User: The target is an anti-sigma factor antagonist from Pseudonocardiaceae.

Target sequence: MAEPMGQPSPILDINVTRTGDVLAVAVTGELDIDTVPEVRAAISSGLSDPTSALVLDLSEIGFFSSAGLSLLLETRGRVGTLAIVATQRAVLRPIQLTSIAPLLNVFGSVDGALASIPSVQGAGQPK

Starting binder sequence: SKEEIEKLIEDAIEYQKGFLKLLKDLGFSEKVLEKAREIAHHQETILRLVAKTGDEDAVRFLVPVFKGELPYFLRKMKREAAAQ

This is the structural model for those sequences.
């Protein structure tokens, strides 16, 4: 009965921000069959506005599953540029080893991901 | 090679079938079995997508990762059942 109403839970936390046409979604917790639908809904809601790039920050994800990877591949088809922030090996390796890895640009920081987006001033060598 | 990729995918699919049978034998609800089938669907879809590119190393890496996801799911379902 006492769902974690009165205490923070590591289940899932989603923070959505937008700067111009760049949508940023930060996810904390586990990204699995039970939580992916909520993340998908947050992304879909943010994409209702014109969006050229999405930064998906998974640096606080403690578990990453096939449902999570499926979400990333699905999401890549919905935006012009998808930049993924991931720092833990359990998240990094499945993402980096997909053969479509050029379409799933992975960065070690939000700042690095933002610098890769062409609409960000002074972004050096975006690819 | 295509032959190696198909062997890897077949191994993953056989593991999924055994895992679904295990869940059923353990008495988990149809709701839990449905979630497991959805996981298996995601795994197979991704493996086949990666396989189309011919990247054997990616498939070779993903198969053990996906196989490990299933015991993790079982542990989570056992924890949820114990909490009820």
């Amino acid at each position: 009965m006492a769902e974690p109403m009165g205490q923070p839970s590591p289940i899932l936390d989603i923070n959505v921000t937008r700067t111009g046409d760049v949508l940023a979604v930060a996810v904390t917790g586990e990204l699995d069959i039970d939580t992916v639908p909520e993340v998908r809904a947050a992304i879909s809601s943010g994409l209702s506005d014109p969006t050229s790039a999405l930064v998906l920050d998974l640096s606080e994800i403690g578990f990453f599953s096939s449902a999570g990877l499926s979400l990333l591949l699905e999401t890549r088809g919905r935006v012009g540029t998808l930049a993924i922030v991931a720092t833990q090996r359990a998240v990094l390796r499945p993402i980096q080893l997909t053969s479509i890895a050029p379409l799933l640009n992975v960065f070690g920081s939000v700042d690095g991901a933002l610098a890769s987006i062409p609409s960000v001033q002074g972004a050096g060598q975006p690819k | 090679s295509k032959e190696e990729i198909e062997k890897l995918i077949e191994d993953a699919i056989e593991y999924q079938k055994g895992f679904l049978k295990l869940l059923k034998d353990l008495g988990f609800s149809e709701k839990v079995l449905e979630k497991a089938r959805e996981i298996a669907h995601h795994q197979e879809t991704i493996l086949r997508l990666v396989a189309k590119t011919g990247d054997e190393d990616a498939v070779r890496f993903l198969v053990p990762v996906f196989k490990g996801e299933l015991p993790y799911f079982l542990r989570k379902m056992k924890r949820e059942a114990a909490a009820q």

All structures and binding outcomes discussed here are computed predictions, not measurements.

What does Glu38→Arg + Glu80→Ile do to the binder?

Expert: Binder Glu38 rests against target Ile33, and Glu80 sits near the like charge of target Asp34. The pair is predicted to impair binding. Arg38 forms a salt bridge with target Asp34 and Ile80 makes no lasting contact, but binder Tyr72 loses its hydrogen bond to target Glu30, and binder Thr53 its packing against target Ser99. These losses may outweigh the better charge match. The starting binder remains the template, the design on which changes are made.

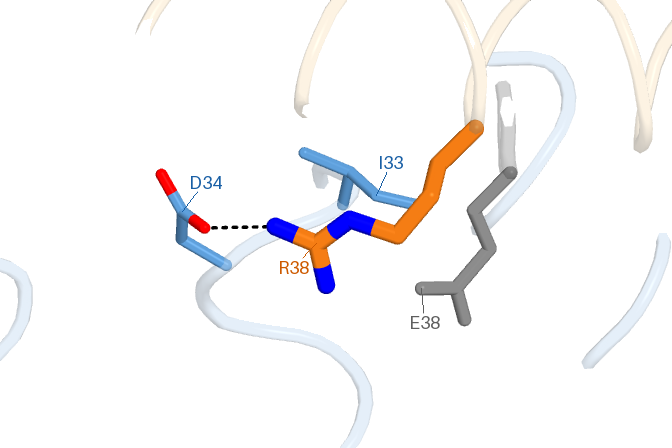
Glu38→Arg is shown with the old side chain in gray, the new one in orange, and target Ile33 and Asp34 in blue. The close-ups each come from a single predicted structure, whose polar contacts are dashed; the text follows the consensus of the predictions, so the two can differ.

User: What about Ile46→Gln + Glu69→Tyr?

Expert: Ile46 lies against target Ser66, Leu69 and Ser70, while Glu69 touches target Ser65 and hydrogen-bonds to the backbone and side chain of target Ser66. The predicted effect is strongly negative, and the binder cannot be placed reliably. Tyrosine probably cannot reproduce the carboxylate's hydrogen bonds, and glutamine makes a hydrophobic contact polar.

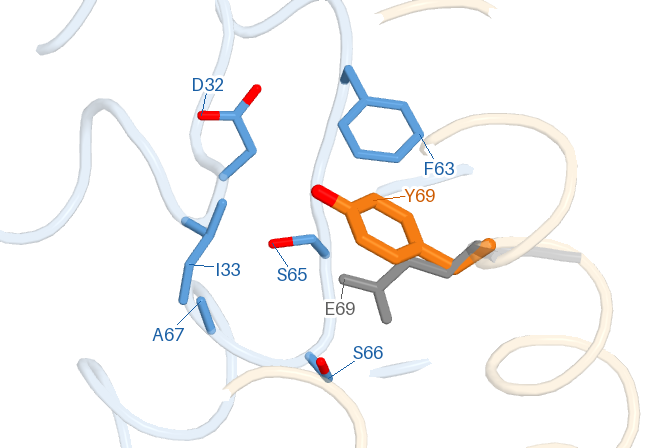
Glu69→Tyr is laid onto the template's pose, near target Phe63, Ser65, Ser66 and Ala67.

User: And Glu69→Gln + Tyr72→Lys?

Expert: Glu69 bonds to target Ser66, and Tyr72 bonds to target Glu30 while leaning on target Phe63. Predicted affinity falls sharply. No dependable pose emerges, so I can only infer that the charged hydrogen-bond acceptor, the aromatic ring or both are missed.

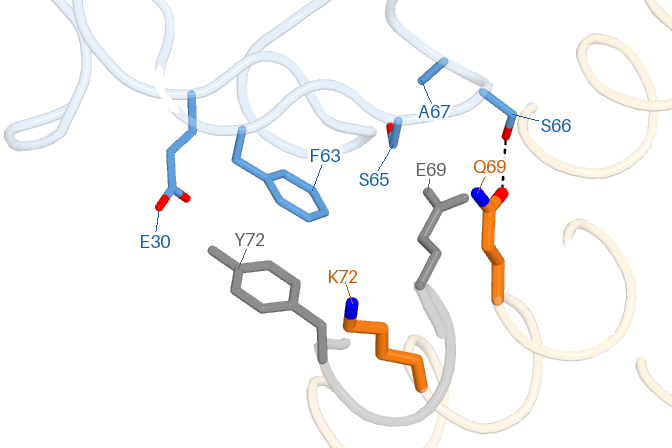
Glu69→Gln + Tyr72→Lys is shown with target Glu30, Phe63, Ser65 and Ser66.

User: How does Glu38→Tyr + Tyr72→Trp fare?

Expert: Glu38 touches target Ile33, and Tyr72 meets target Glu30 and Phe63. This design is predicted to be highly deleterious, leaving the binding mode uncertain. Tryptophan lacks tyrosine's hydroxyl and both replacements add bulk, either of which could spoil the fit.

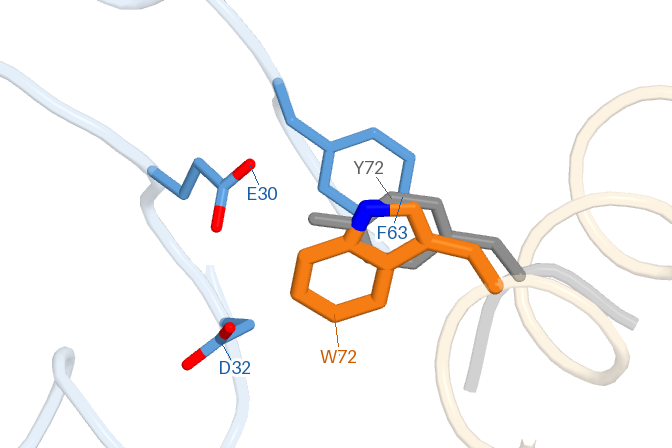
Tyr72→Trp is shown beside target Glu30, Asp32 and Phe63.

User: What happens with Phe61→His + Leu62→Tyr?

Expert: Phe61 covers Arg93, Pro94 and Leu97 on a target helix, while Leu62 only grazes target Pro94. The modelled interface deteriorates greatly. Binder Tyr62 and Val50 reach target Thr98, but His61 merely brushes target Leu97, and binder Ile46 and Phe66 lose target Ser66. The smaller, more polar histidine probably covers this largely nonpolar patch poorly, though Tyr62 may share the blame.

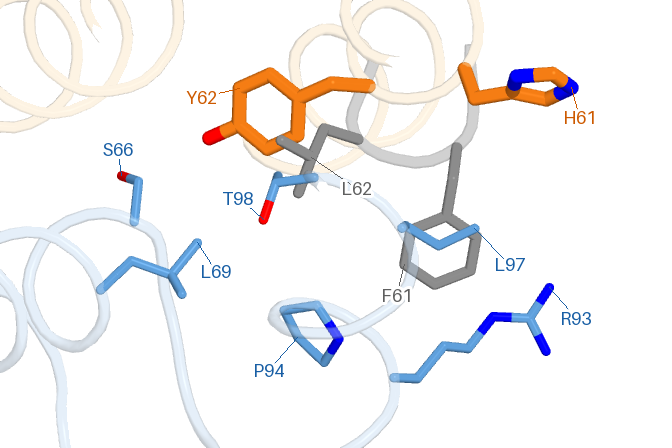
Phe61→His + Leu62→Tyr is shown with target Arg93, Pro94, Leu97 and Thr98.

User: What about Phe61→Met + Glu69→Ser?

Expert: Phe61 sits on that same helical patch, and Glu69 holds target Ser66. Together the changes are predicted to impair binding severely, with no trustworthy placement of the binder. Serine is probably too short to make glutamate's bonds, and methionine offers no flat ring.

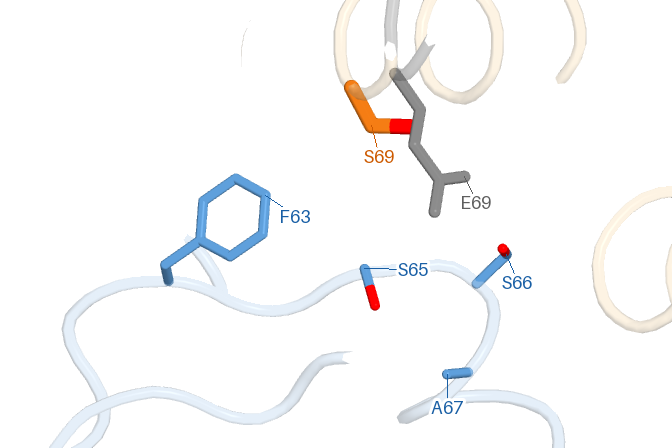
Glu69→Ser is shown near target Phe63, Ser65, Ser66 and Ala67.

User: And Ile39→Val + Lys76→Glu?

Expert: Ile39 contacts target Ile33, and Lys76 forms salt bridges with the flanking target Asp32 and Asp34. Predicted affinity falls steeply, and the new contacts are unresolved. Glutamate would face an acidic loop, making repulsion a likely cause, while the shorter valine may loosen the packing.

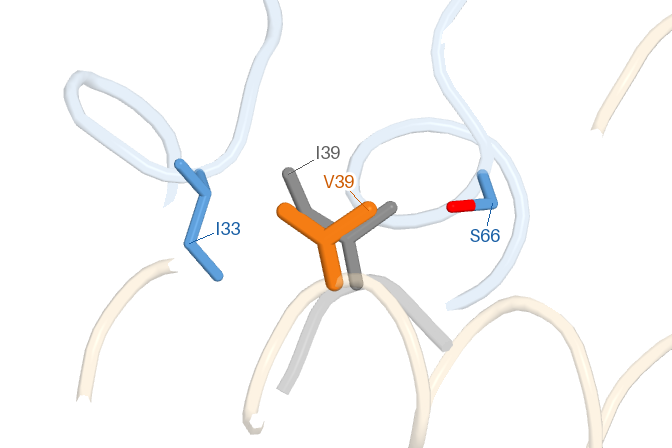
Ile39→Val is shown with target Ile33 and Ser66.

User: What does Gln43→Arg + Lys76→Met do?

Expert: Gln43 has only a glancing contact with target Ser66, while Lys76 pairs with target Asp32 and Asp34. The predicted effect is strongly negative, without a reliable bound arrangement. Methionine cannot form salt bridges, so simply removing the charge may be costly, although the bulky Arg43 could also interfere.

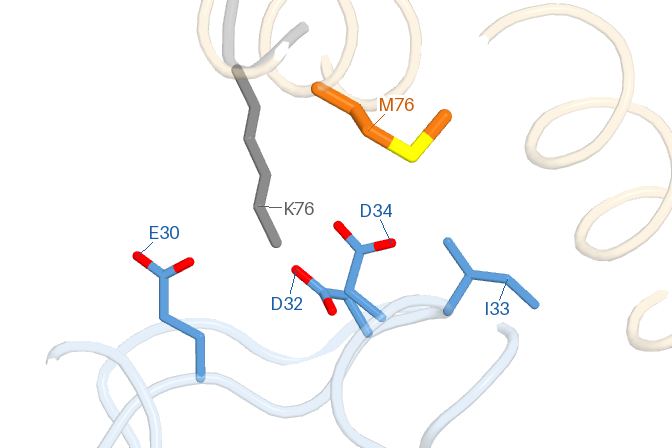
Lys76→Met is shown beside target Glu30, Asp32, Ile33 and Asp34.

User: How about Lys35→His + Leu62→Val?

Expert: Lys35 lies along target Ile33 and forms a salt bridge with target Asp34, and Leu62 skims target Pro94. The modelled interface deteriorates. His35 still touches target Ile33 but trades the salt bridge for a hydrogen bond, and Val62 meets target Thr98. Binder Phe66 gains contact with target Leu69, and binder Glu69 a bond to target Ser65. These gains may not repay the lost charge pairing.

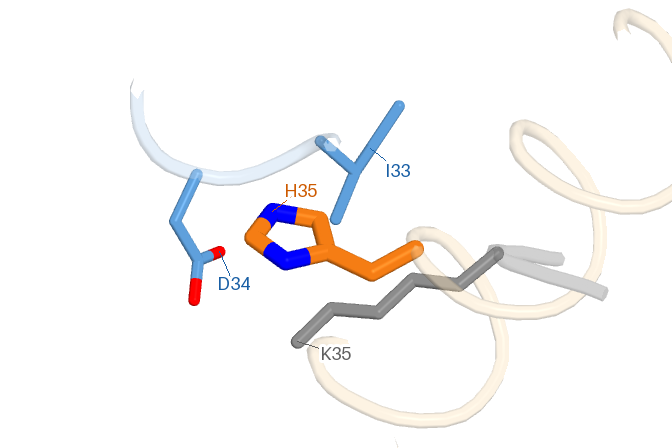
Lys35→His is shown with target Ile33 and Asp34.

User: What happens with Ala12→Ser + Phe61→Tyr?

Expert: Ala12, in the first helix, has no stable target contact, and Phe61 covers target Arg93, Pro94 and Leu97. The pair is predicted to improve binding, and this design becomes the template. Tyr61 covers the same residues and Ser12 stays off the target, so the contacts do not explain the gain. Tyrosine does preserve the broad ring this patch seems to favor.

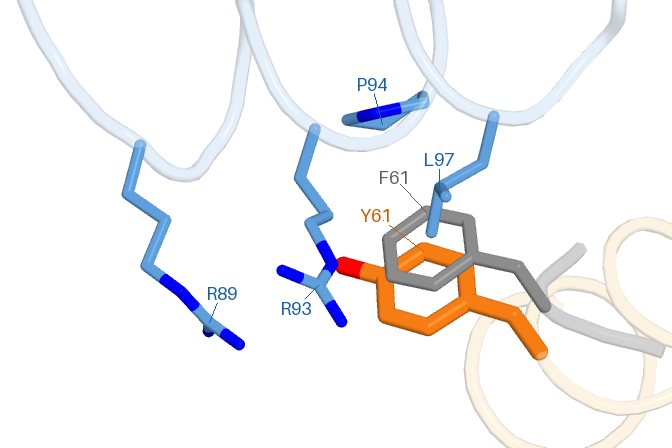
Phe61→Tyr is shown with target Arg89, Arg93, Pro94 and Leu97.

User: And Glu14→Lys + Leu62→Phe?

Expert: Glu14 does not engage the target, and in this template Leu62 rests on target Pro94. Predicted affinity rises, and both changes join the template. Phe62 spans target Leu69, Pro94, Leu97 and Thr98, and binder Lys76 adds a salt bridge to target Glu30. The larger ring plausibly fills this hydrophobic surface better. Lys14 makes no lasting contact, though an indirect contribution remains possible.

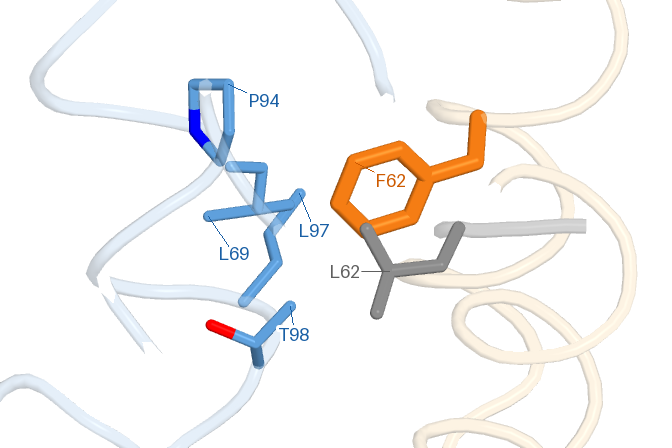
Leu62→Phe is shown with target Leu69, Pro94, Leu97 and Thr98.

User: What about His42→Arg + Ala58→Ile?

Expert: His42 lies over target Ser66, Ala67 and Ser70, hydrogen-bonding to the last, and Ala58 touches target Leu97. The design is predicted to be strongly deleterious. Arg42 loses that bond and approaches target Arg40, while Ile58 still touches target Leu97. Binder Glu69 and Tyr72 gain hydrogen bonds, but binder Lys76 loses its bridge to target Glu30. Repulsion between the arginines is a plausible cause, perhaps alongside crowding from Ile58.

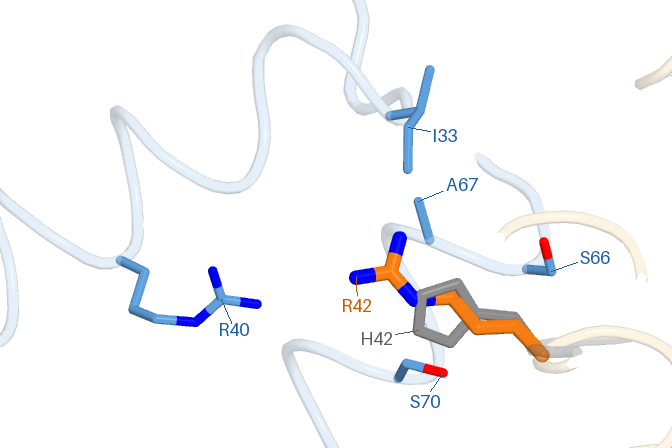
His42→Arg is shown with target Arg40, Ser66, Ala67 and Ser70.

User: How does Phe62→Leu + Arg79→Lys fare?

Expert: Phe62 reaches across target Leu69, Pro94, Leu97 and Thr98, whereas Arg79 has no consistent partner on the target. Predicted affinity falls a long way. Leu62 retains only target Thr98, and Lys79 remains unengaged. Since the accompanying change is conservative, this strengthens the case for phenylalanine at binder position 62 without strictly isolating it.

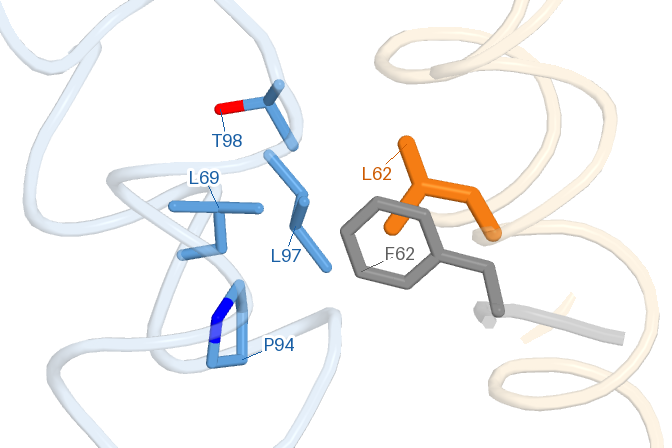
Phe62→Leu is shown beside target Leu69, Pro94, Leu97 and Thr98.

User: What does His42→Val + Tyr72→Lys do?

Expert: His42 hydrogen-bonds to target Ser70 and touches target Ser66 and Ala67, while Tyr72 engages target Glu30 and Phe63. The predicted effect is negative. Val42 still meets target Ser66 and Ser70, and Lys72 target Phe63, but the hydrogen bonds disappear, as does the bridge from binder Lys76 to target Glu30. Packing alone seems an incomplete substitute for these polar links.

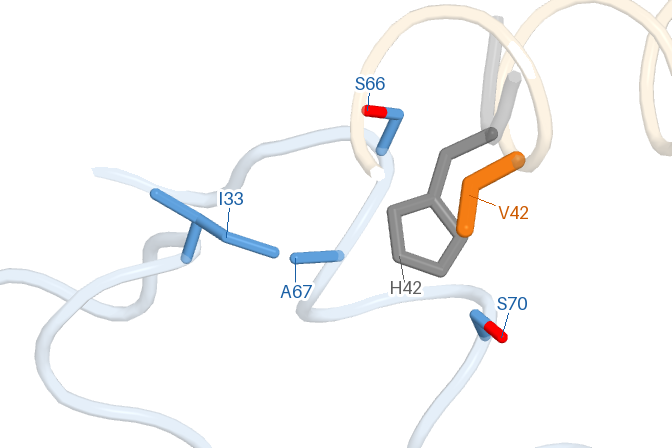
His42→Val is shown with target Ile33, Ser66, Ala67 and Ser70.

User: And Lys35→Ile + Tyr61→Gln?

Expert: Lys35 touches target Ile33 and pairs with target Asp34, and Tyr61 covers target Arg93, Pro94 and Leu97. The modelled interface deteriorates severely, and the binder shifts. Ile35 keeps only target Ile33, and Gln61 scarcely reaches target Leu97. Binder Ala58 and Phe62 both lose that leucine, and Phe62 also loses target Pro94. New contacts, including hydrogen bonds to target Ser65 and Ser99, apparently cannot make up for the missing ring and salt bridge.

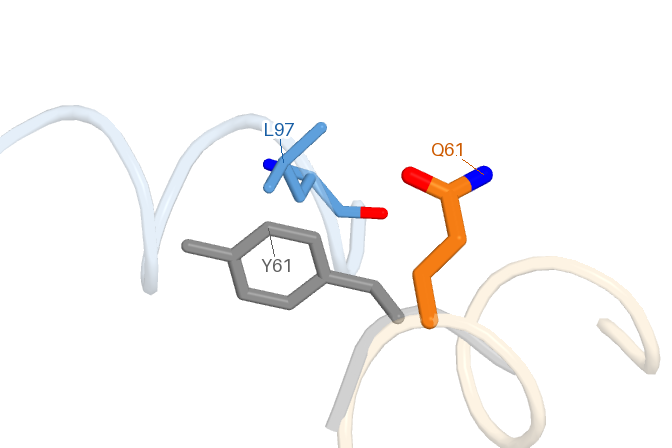
Tyr61→Gln is shown near target Leu97, with the old binder laid onto the new pose.

User: What about Leu20→Glu + Thr45→Ser?

Expert: Neither Leu20 in the first helix nor Thr45 in the second has a persistent target contact. The pair is predicted to be neutral, and the template stays as it is. The new side chains also stay off the target, which probably explains why so little changes.

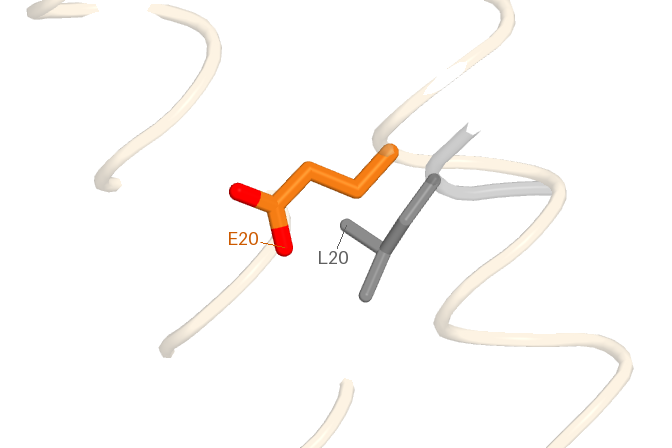
Leu20→Glu is shown with no target residue close enough to draw.

User: Which design is best overall?

Expert: It is the template carrying Ala12→Ser + Glu14→Lys + Phe61→Tyr + Leu62→Phe. Its predicted binding is far better than that of the starting binder, and its interface is modelled with confidence.

Final binder sequence: SKEEIEKLIEDSIKYQKGFLKLLKDLGFSEKVLEKAREIAHHQETILRLVAKTGDEDAVRYFVPVFKGELPYFLRKMKREAAAQ

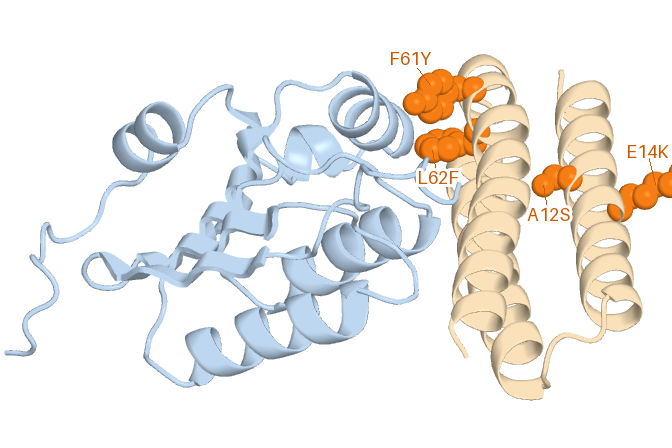
The final complex shows the target in pale blue and the binder in pale orange, with side chains that differ from the start as orange spheres.

User: What does this target want from a binder?

Expert: The predictions favor a binder whose second and third helices match three neighboring surfaces. Because the changes come in pairs, the preferences at single positions are inferences.

The largely hydrophobic surface around target Leu69, Pro94, Leu97 and Thr98 favors broad aromatic rings, best supplied here by binder Tyr61 and Phe62, with Val50 and Ala58 alongside. Designs that put smaller or nonaromatic side chains in place of these rings have lower predicted affinity.

The stretch from target Ser65 to Ser70 favors hydrogen-bond partners within close packing. Binder Glu69 bonds to target Ser66 and binder His42 to target Ser70, supported by the nonpolar binder Ile46 and Phe66.

The acidic loop bearing target Glu30, Asp32 and Asp34 favors positive charge at binder Lys35 and Lys76, plus a hydrogen bond from binder Tyr72, while binder Ile39 covers target Ile33.

The predictions argue against removing or reversing those lysine charges, replacing binder Glu69 or Tyr72, or placing arginine at binder position 42 near target Arg40. They favor extending hydrophobic coverage while keeping the existing polar contacts intact.